# Mutating a minibinder against a lytic transglycosylase

The target is a catalytic lytic transglycosylase from Pseudomonadota, possibly a single domain of the protein.

Target sequence: MENWVDDLNGRGAKYKPLLEAAEKRYGIPSGMLARLAWQESRFREDIVSGRTVSSAGAMGIMQIMTRWHPGVDPLNPAEAIDYAGQFLVRLYKKFGTWELALKAYNWGEGNLAKWLRGEKPEPLETRLYSAQILGDLGMA

Starting binder sequence: MITLDDAYRGMRYIFGADDMKEEEVQEKVKELSPEEVRELVKLGLERAKRWGEIPDFTEEDVERFYREVMSR

In silico complex, binder last:
Amino acid sequence: MENWVDDLNGRGAKYKPLLEAAEKRYGIPSGMLARLAWQESRFREDIVSGRTVSSAGAMGIMQIMTRWHPGVDPLNPAEAIDYAGQFLVRLYKKFGTWELALKAYNWGEGNLAKWLRGEKPEPLETRLYSAQILGDLGMA
Amino acid sequence: MITLDDAYRGMRYIFGADDMKEEEVQEKVKELSPEEVRELVKLGLERAKRWGEIPDFTEEDVERFYREVMSR
């Protein structure tokens, strides 16, 4: 049973048009940005609104860190979703596959690049992150 | 203060299947090395803390829950 679809159609329903628009705008596989938003926030209002913030400073529906992305308001869902879409496509263009783009979103471009050069091991979280998203979308 | 149930809830978050039954979690755990299971427990607790569901935890908590997970 896919919890993420139920959540998207439930408390995530108000964000669905924004997610679909960004997917179409940036050529992201249908459902991928929505699944990513679910991965990061579960569409929970306390996370989306910023009432609950990670100790590392990631905020909002897409869990954007303003230290690395200072030009976006992470607590504005329309801004955050569009920015995350742009960023994911930029990662796709840099690394060549959606799998690598998702790994980079989770782990960071620098760390992914080091792993691709054989300079450090891939963390368990990053391995599971990309596999679960692609699996749920039927792309694994 | 934090419980084994908190650890399993956290591991479900990391697996991306929040309503996964405990026995299904255990089946996925069998696919991991002991070191990966320890990391999974830690990641799960970090995620539950990140999402405001548990207070801070210690490396002793991680080790305790890791041993309980491996014993099942």
């Amino acid at each position: 049973m896919e919890n993420w679809v139920d959540d998207l159609n439930g408390r995530g329903a108000k964000y669905k048009p924004l997610l679909e628009a960004a997917e179409k705008r940036y050529g992201i596989p249908s459902g991928m940005l929505a699944r990513l938003a679910w991965q990061e926030s579960r569409f929970r209002e306390d996370i989306v609104s910023g009432r609950t913030v990670s100790s590392a400073g990631a905020m909002g529906i897409m869990q954007i860190m303003t230290r690395w992305h200072p030009g976006v308001d992470p607590l504005n869902p329309a801004e955050a979703i569009d920015y995350a879409g742009q960023f994911l496509v930029r990662l796709y263009k840099k690394f060549g596959t959606w799998e690598l783009a998702l790994k980079a979103y989770n782990w960071g471009e620098g760390n992914l690049a080091k792993w691709l050069r054989g300079e450090k091991p891939e963390p368990l979280e990053t391995r599971l992150y990309s596999a679960q998203i692609l699996g749920d979308l039927g792309m694994a | 203060m934090i419980t084994l149930d908190d650890a399993y809830r956290g591991m479900r978050y990391i697996f991306g299947a929040d309503d996964m039954k405990e026995e299904e979690v255990q089946e996925k755990v069998k696919e991991l090395s002991p070191e990966e299971v320890r990391e999974l427990v830690k990641l799960g607790l970090e995620r539950a803390k990140r999402w405001g569901e548990i207070p801070d935890f210690t490396e002793e908590d991680v080790e305790r829950f890791y041993r309980e997970v491996m014993s099942r």

All structures and mutation effects described here come from computer prediction, not measurement.

## Design 1: F15L and D19N

The binder receives F15L in helix 1 and D19N in the following loop, and computed binding goes up. Position 15 keeps its backbone hydrogen bond to target Q132, while N19 forms a hydrogen bond with target N3, which D19 only grazed. Elsewhere, binder E36 gains contact with target L124, and binder D18 loses contact with target W38. This comparison cannot separate the two mutations, and both are carried forward.

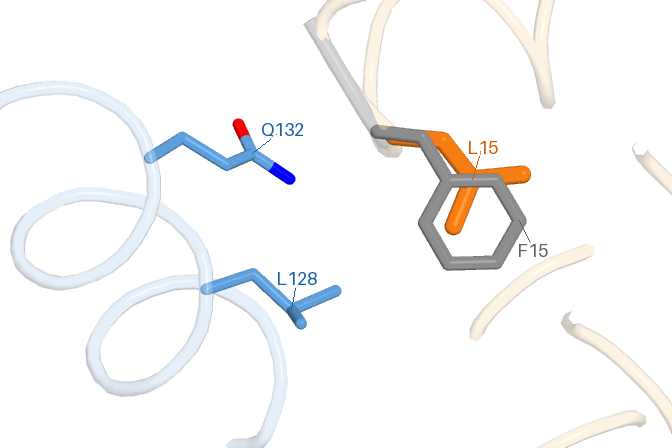
F15L near target L128 and Q132, with the old side chain in gray, the new one in orange and target residues in blue. These views use one predicted model apiece and draw its polar contacts as dashes; some don't hold up in repeat predictions, and the text doesn't count them.

## Design 2: E39R

With E39R in helix 3, the modelled interaction gets much weaker. E39 rests against target L124, but the arginine variant cannot be placed reliably on the target, so its contacts are unknown. The reversed charge may be unwelcome near target R127. E39 stays.

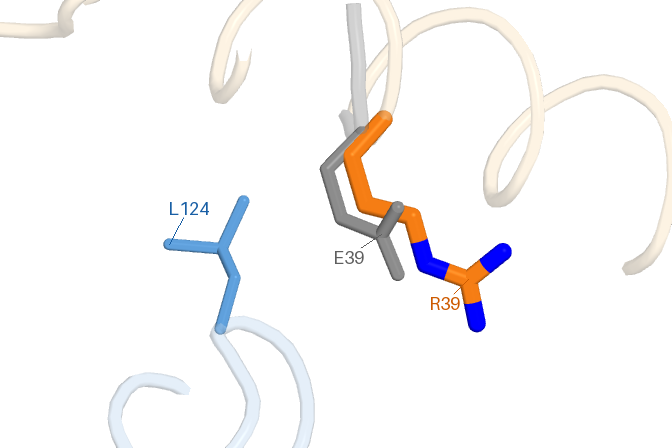
E39R beside target L124.

## Design 3: D18V

The loop mutation D18V sends computed binding sharply down. D18 lies against target R42 and forms a salt bridge with it, which uncharged valine cannot do. Losing that pairing is a plausible cause, although the prediction yields no dependable arrangement of the complex to inspect. The mutation is dropped.

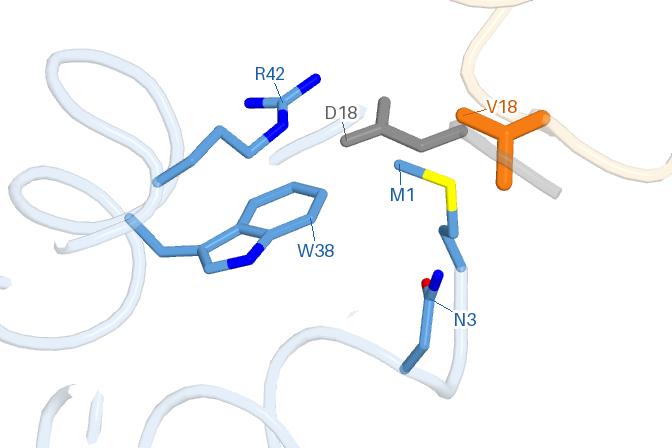
D18V with target M1, N3, W38 and R42.

## Design 4: R50D

R50D, in helix 3, makes the modelled interaction stronger. Arginine simply leans on target S54. Aspartate keeps that contact and adds hydrogen bonds to both the backbone and the side chain of target S55. A short carboxylate seems well suited to the amide and hydroxyl donors of this target loop. This becomes the best design so far.

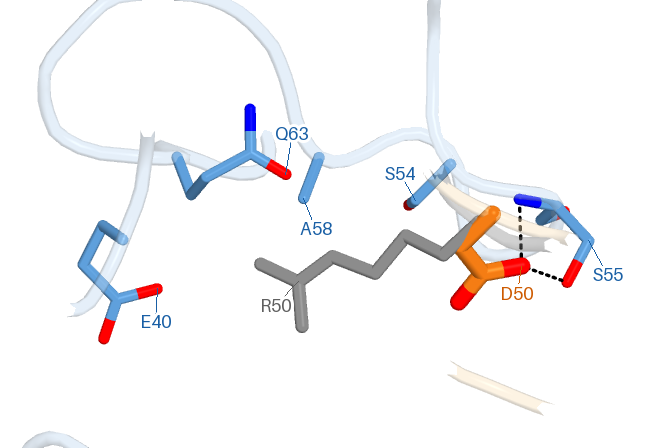
R50D with target E40, S54, S55, A58 and Q63.

## Design 5: L32F

Computed binding rises with the loop mutation L32F. Leucine hardly reaches target L124 and R127, whereas phenylalanine settles against target L124 and L128. The larger ring probably covers these two helical leucines more fully, shielding them from water. F32 is carried forward.

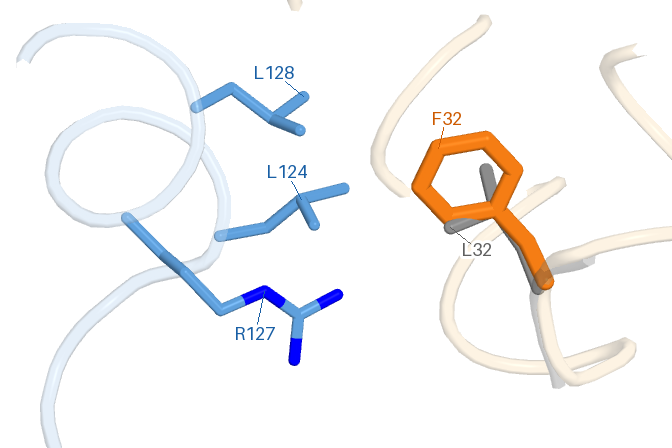
L32F beside target L124, R127 and L128.

## Design 6: N19D

N19D restores the starting loop residue and leaves computed binding about the same. Asparagine's hydrogen bond to target N3 gives way to a backbone hydrogen bond and close contact with the same residue. Since the reversal matters so little, F15L probably supplied the gain in design 1, though the binder has changed since then. N19 remains.

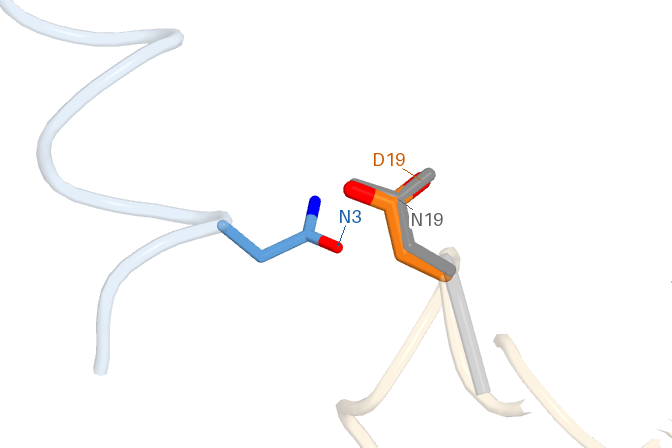
N19D next to target N3.

## Design 7: D50M

The modelled interaction gets weaker with D50M in helix 3. Methionine still touches target S54, but both hydrogen bonds to target S55 disappear. Like the original arginine, it offers contact without those bonds, which supports the idea that they are what aspartate contributes. D50 is retained.

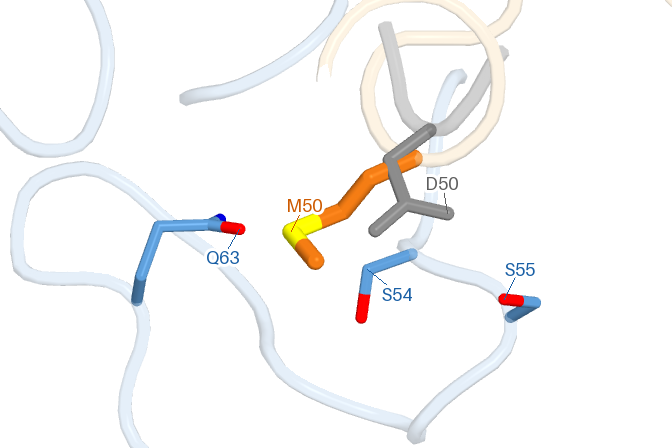
D50M with target S54, S55 and Q63.

## Design 8: I14E

After I14E in helix 1, computed binding falls steeply. The backbone hydrogen bond to target Q132 survives, and binder L43 picks up contact with target L124, but the new carboxylate sits close to target E125. Repulsion between the two negative charges likely contributes, perhaps along with the loss of a hydrophobic side chain. I14 stays.

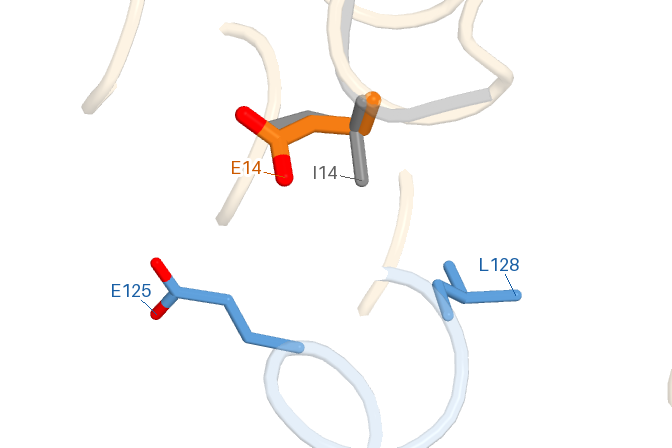
I14E near target E125 and L128.

## Design 9: Y13D

Y13D, in helix 1, makes the modelled interaction much weaker and is discarded. Both residues form a backbone hydrogen bond to target R42, so the contacts do not explain the loss. An acid might look like a natural partner for the arginine, but no salt bridge appears.

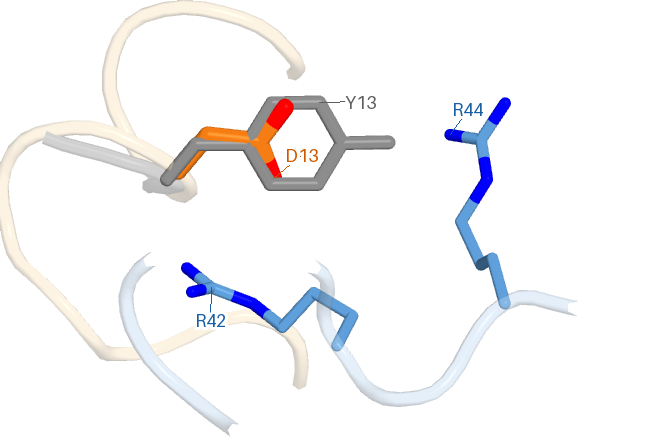
Y13D beside target R42 and R44.

## Design 10: N19S

With N19S, computed binding is essentially unchanged. Serine forms a hydrogen bond to target N3, as asparagine does, so this loop position appears to accept several small polar residues. The best design so far keeps N19.

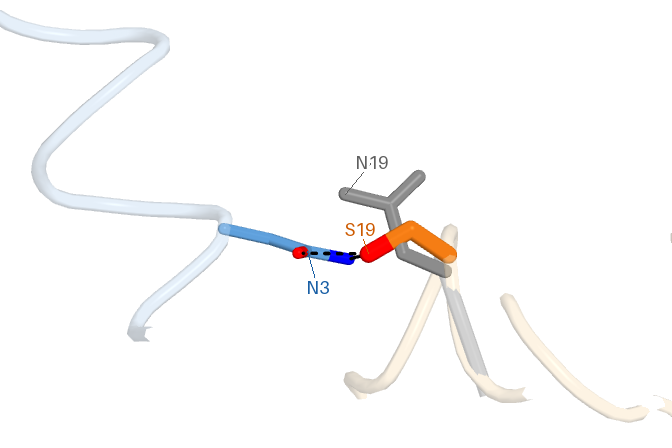
N19S next to target N3.

## Design 11: D18S

D18S greatly weakens the modelled interaction. In the best design so far, D18 lies against target W38 and R42 and forms a salt bridge with the latter, despite the like charge of target D7 nearby. Serine manages only a hydrogen bond to target R42, while binder L43 gains contact with target L124. A neutral hydrogen bond seems a poor substitute for the charge pair and its packing, and D18 stays.

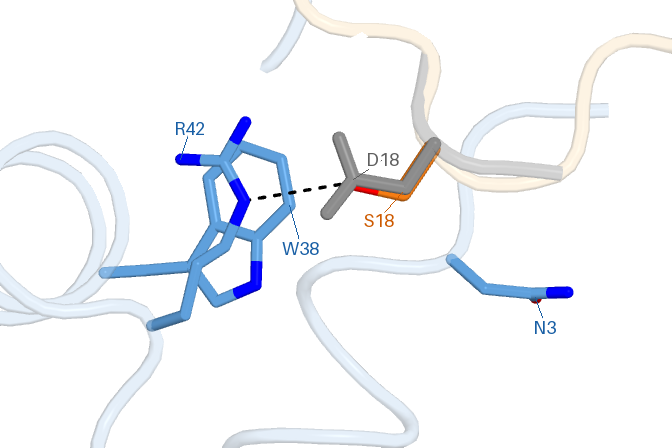
D18S with target N3, W38 and R42.

## Design 12: D18Q

Computed binding goes far down with D18Q. Glutamine forms a hydrogen bond to target D7 and gives up the contacts with target W38 and R42. Elsewhere, binder W51 gains packing against target R44. Relieving the repulsion from target D7 is apparently worth much less than the salt bridge, and the mutation is not kept.

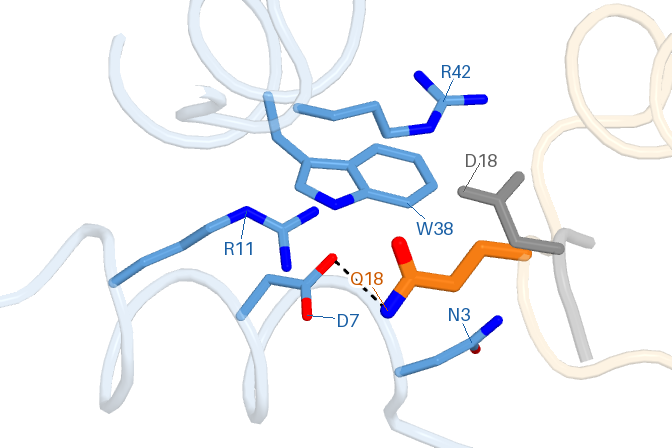
D18Q among target N3, D7, R11, W38 and R42.

## Design 13: Y13K and L15F

Together, Y13K and L15F in helix 1 make the modelled interaction weaker. Their backbone hydrogen bonds to target R42 and Q132 persist, and binder L40 gains contact with target L124, but K13 brings a positive charge close to target R44. That repulsion, the loss of tyrosine or the return to F15 could each contribute. Neither mutation is carried forward.

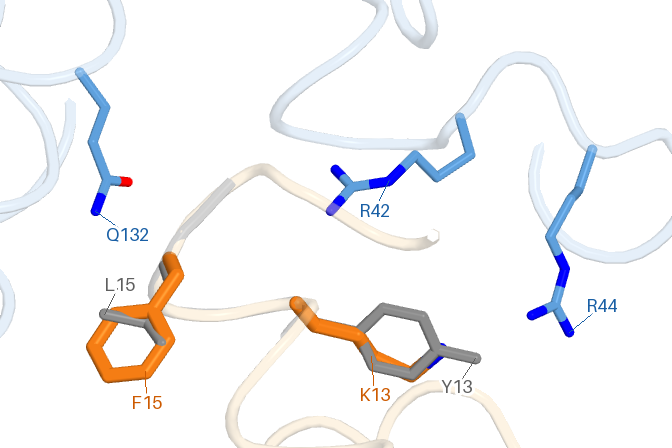
Y13K and L15F with target R42, R44 and Q132.

## Design 14: Y13D and E39V

Combining Y13D in helix 1 with E39V in helix 3 lowers computed binding sharply. D13 keeps the backbone bond to target R42, and V39 touches target L124 as glutamate did, but binder R47 loses its salt bridge to target E125. Y13D alone already causes a large drop, so little can be concluded about valine. Both are discarded.

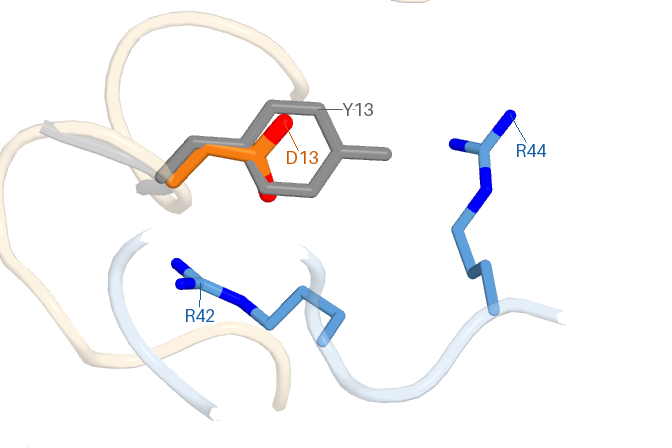
Y13D, one of the two mutations, near target R42 and R44.

## Design 15: F32D

The modelled interaction becomes far weaker with F32D. The ring's contacts with target L124 and L128 vanish, and aspartate finds no lasting partner, although binder L43 gains contact with target L124. Together with design 5, this suggests that the loop needs a large hydrophobic residue here. F32 remains.

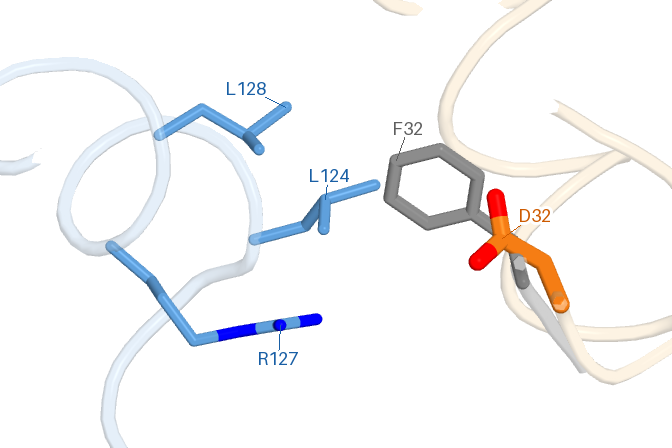
F32D beside target L124, R127 and L128.

## Design 16: Y13Q

Y13Q brings computed binding down and is not kept. The backbone bond to target R42 holds, while the salt bridge between binder R47 and target E125 is lost. The contacts of position 13 itself offer no explanation. Acidic and neutral polar replacements both fare worse, so the tyrosine ring may help to position helix 1.

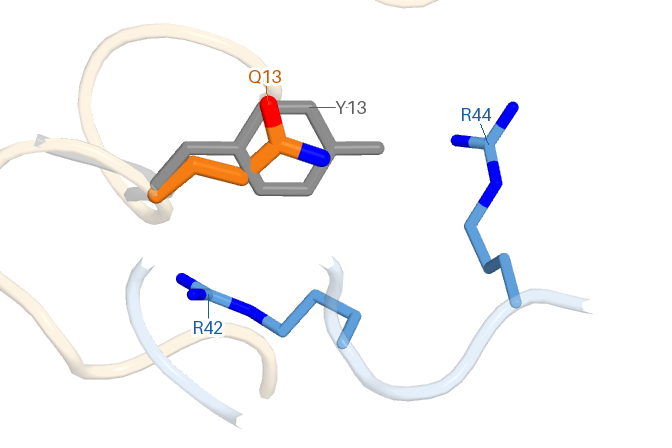
Y13Q near target R42 and R44.

## Design 17: L15Y

With L15Y in helix 1, the modelled interaction weakens. The backbone bond to target Q132 is preserved and binder L40 gains contact with target L124, neither of which accounts for the decline. Designs 1 and 13 also fit a preference for leucine over an aromatic ring here. L15 stays.

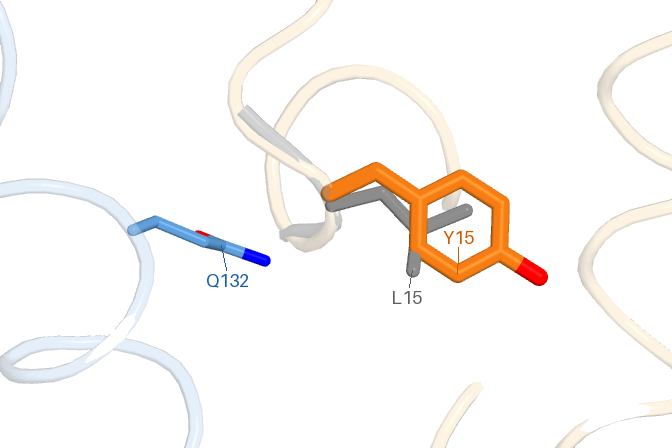
L15Y next to target Q132.

## Design 18: R47K

Computed binding holds roughly steady with R47K in helix 3. Arginine's salt bridge to target E125 disappears and lysine makes no consistent contact, while binder L43 gains packing against target L124. The bridge may be dispensable, which cautions against blaming its loss for designs 14 and 16. The binder keeps R47.

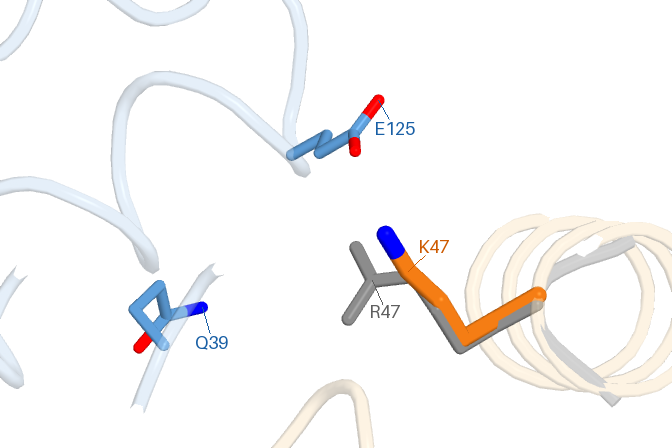
R47K with target Q39 and E125.

## Design 19: D18Q and L40W

Pairing D18Q in the loop with L40W in helix 3 makes the modelled interaction much weaker. Q18 touches target E2 instead of target W38 and R42. W40 lies against target L124, which leucine only brushed. D18Q alone produces a large loss, so any effect of tryptophan is obscured. Neither mutation is kept.

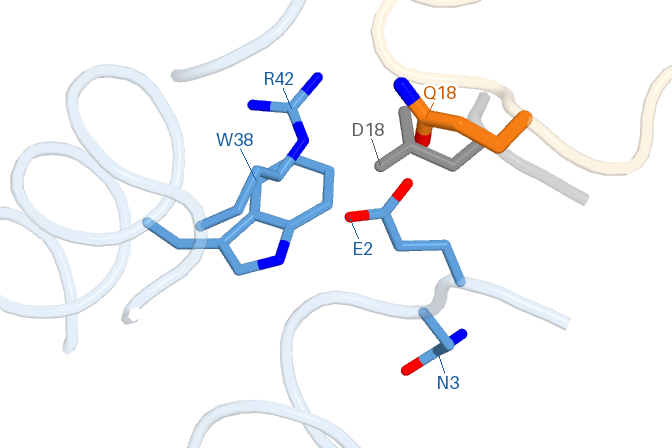
D18Q, one of the two mutations, with target E2, N3, W38 and R42.

## The best design

Design 5 is the best overall, carrying F15L, D19N, L32F and R50D. Its computed binding is far stronger than that of the starting binder, and its interface is predicted with confidence.

Final binder sequence: MITLDDAYRGMRYILGADNMKEEEVQEKVKEFSPEEVRELVKLGLERAKDWGEIPDFTEEDVERFYREVMSR

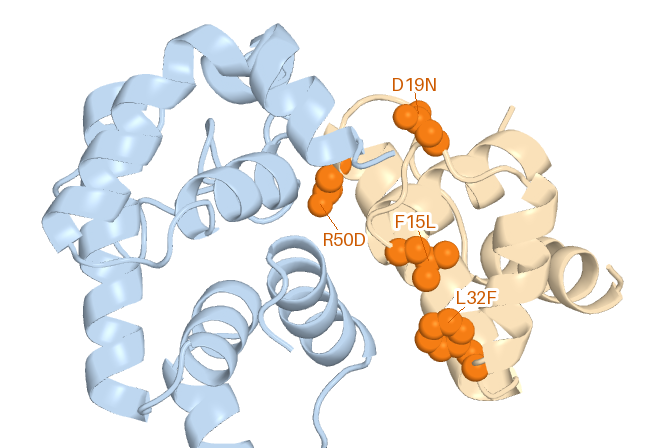
The final complex, with the target in pale blue, the binder in pale orange and side chains that differ from the start as orange spheres.

## What this target wants from a binder

The predictions most clearly favor three binder side chains: aspartate at 18 to pair with target R42, phenylalanine at 32 to cover target L124 and L128, and aspartate at 50 to accept hydrogen bonds from target S55. In helix 1 they favor Y13, I14 and L15, whose identities matter even though their hydrogen bonds to target R42 and Q132 involve the backbone.

The modelled interface also includes binder W51 against target R42 and I47, binder L43 against target E125, and salt bridges from binder E36 and E53 to target R127 and R44, respectively. The importance of these is untested. Binder position 19 tolerates asparagine, aspartate or serine, and position 47 accepts arginine or lysine.

The predictions argue against neutral replacements for binder D18, an acid at 13, 14 or 32, glutamine at 13, an aromatic ring at 15, arginine at 39, and long side chains at 50 that forgo the hydrogen bonds to target S55.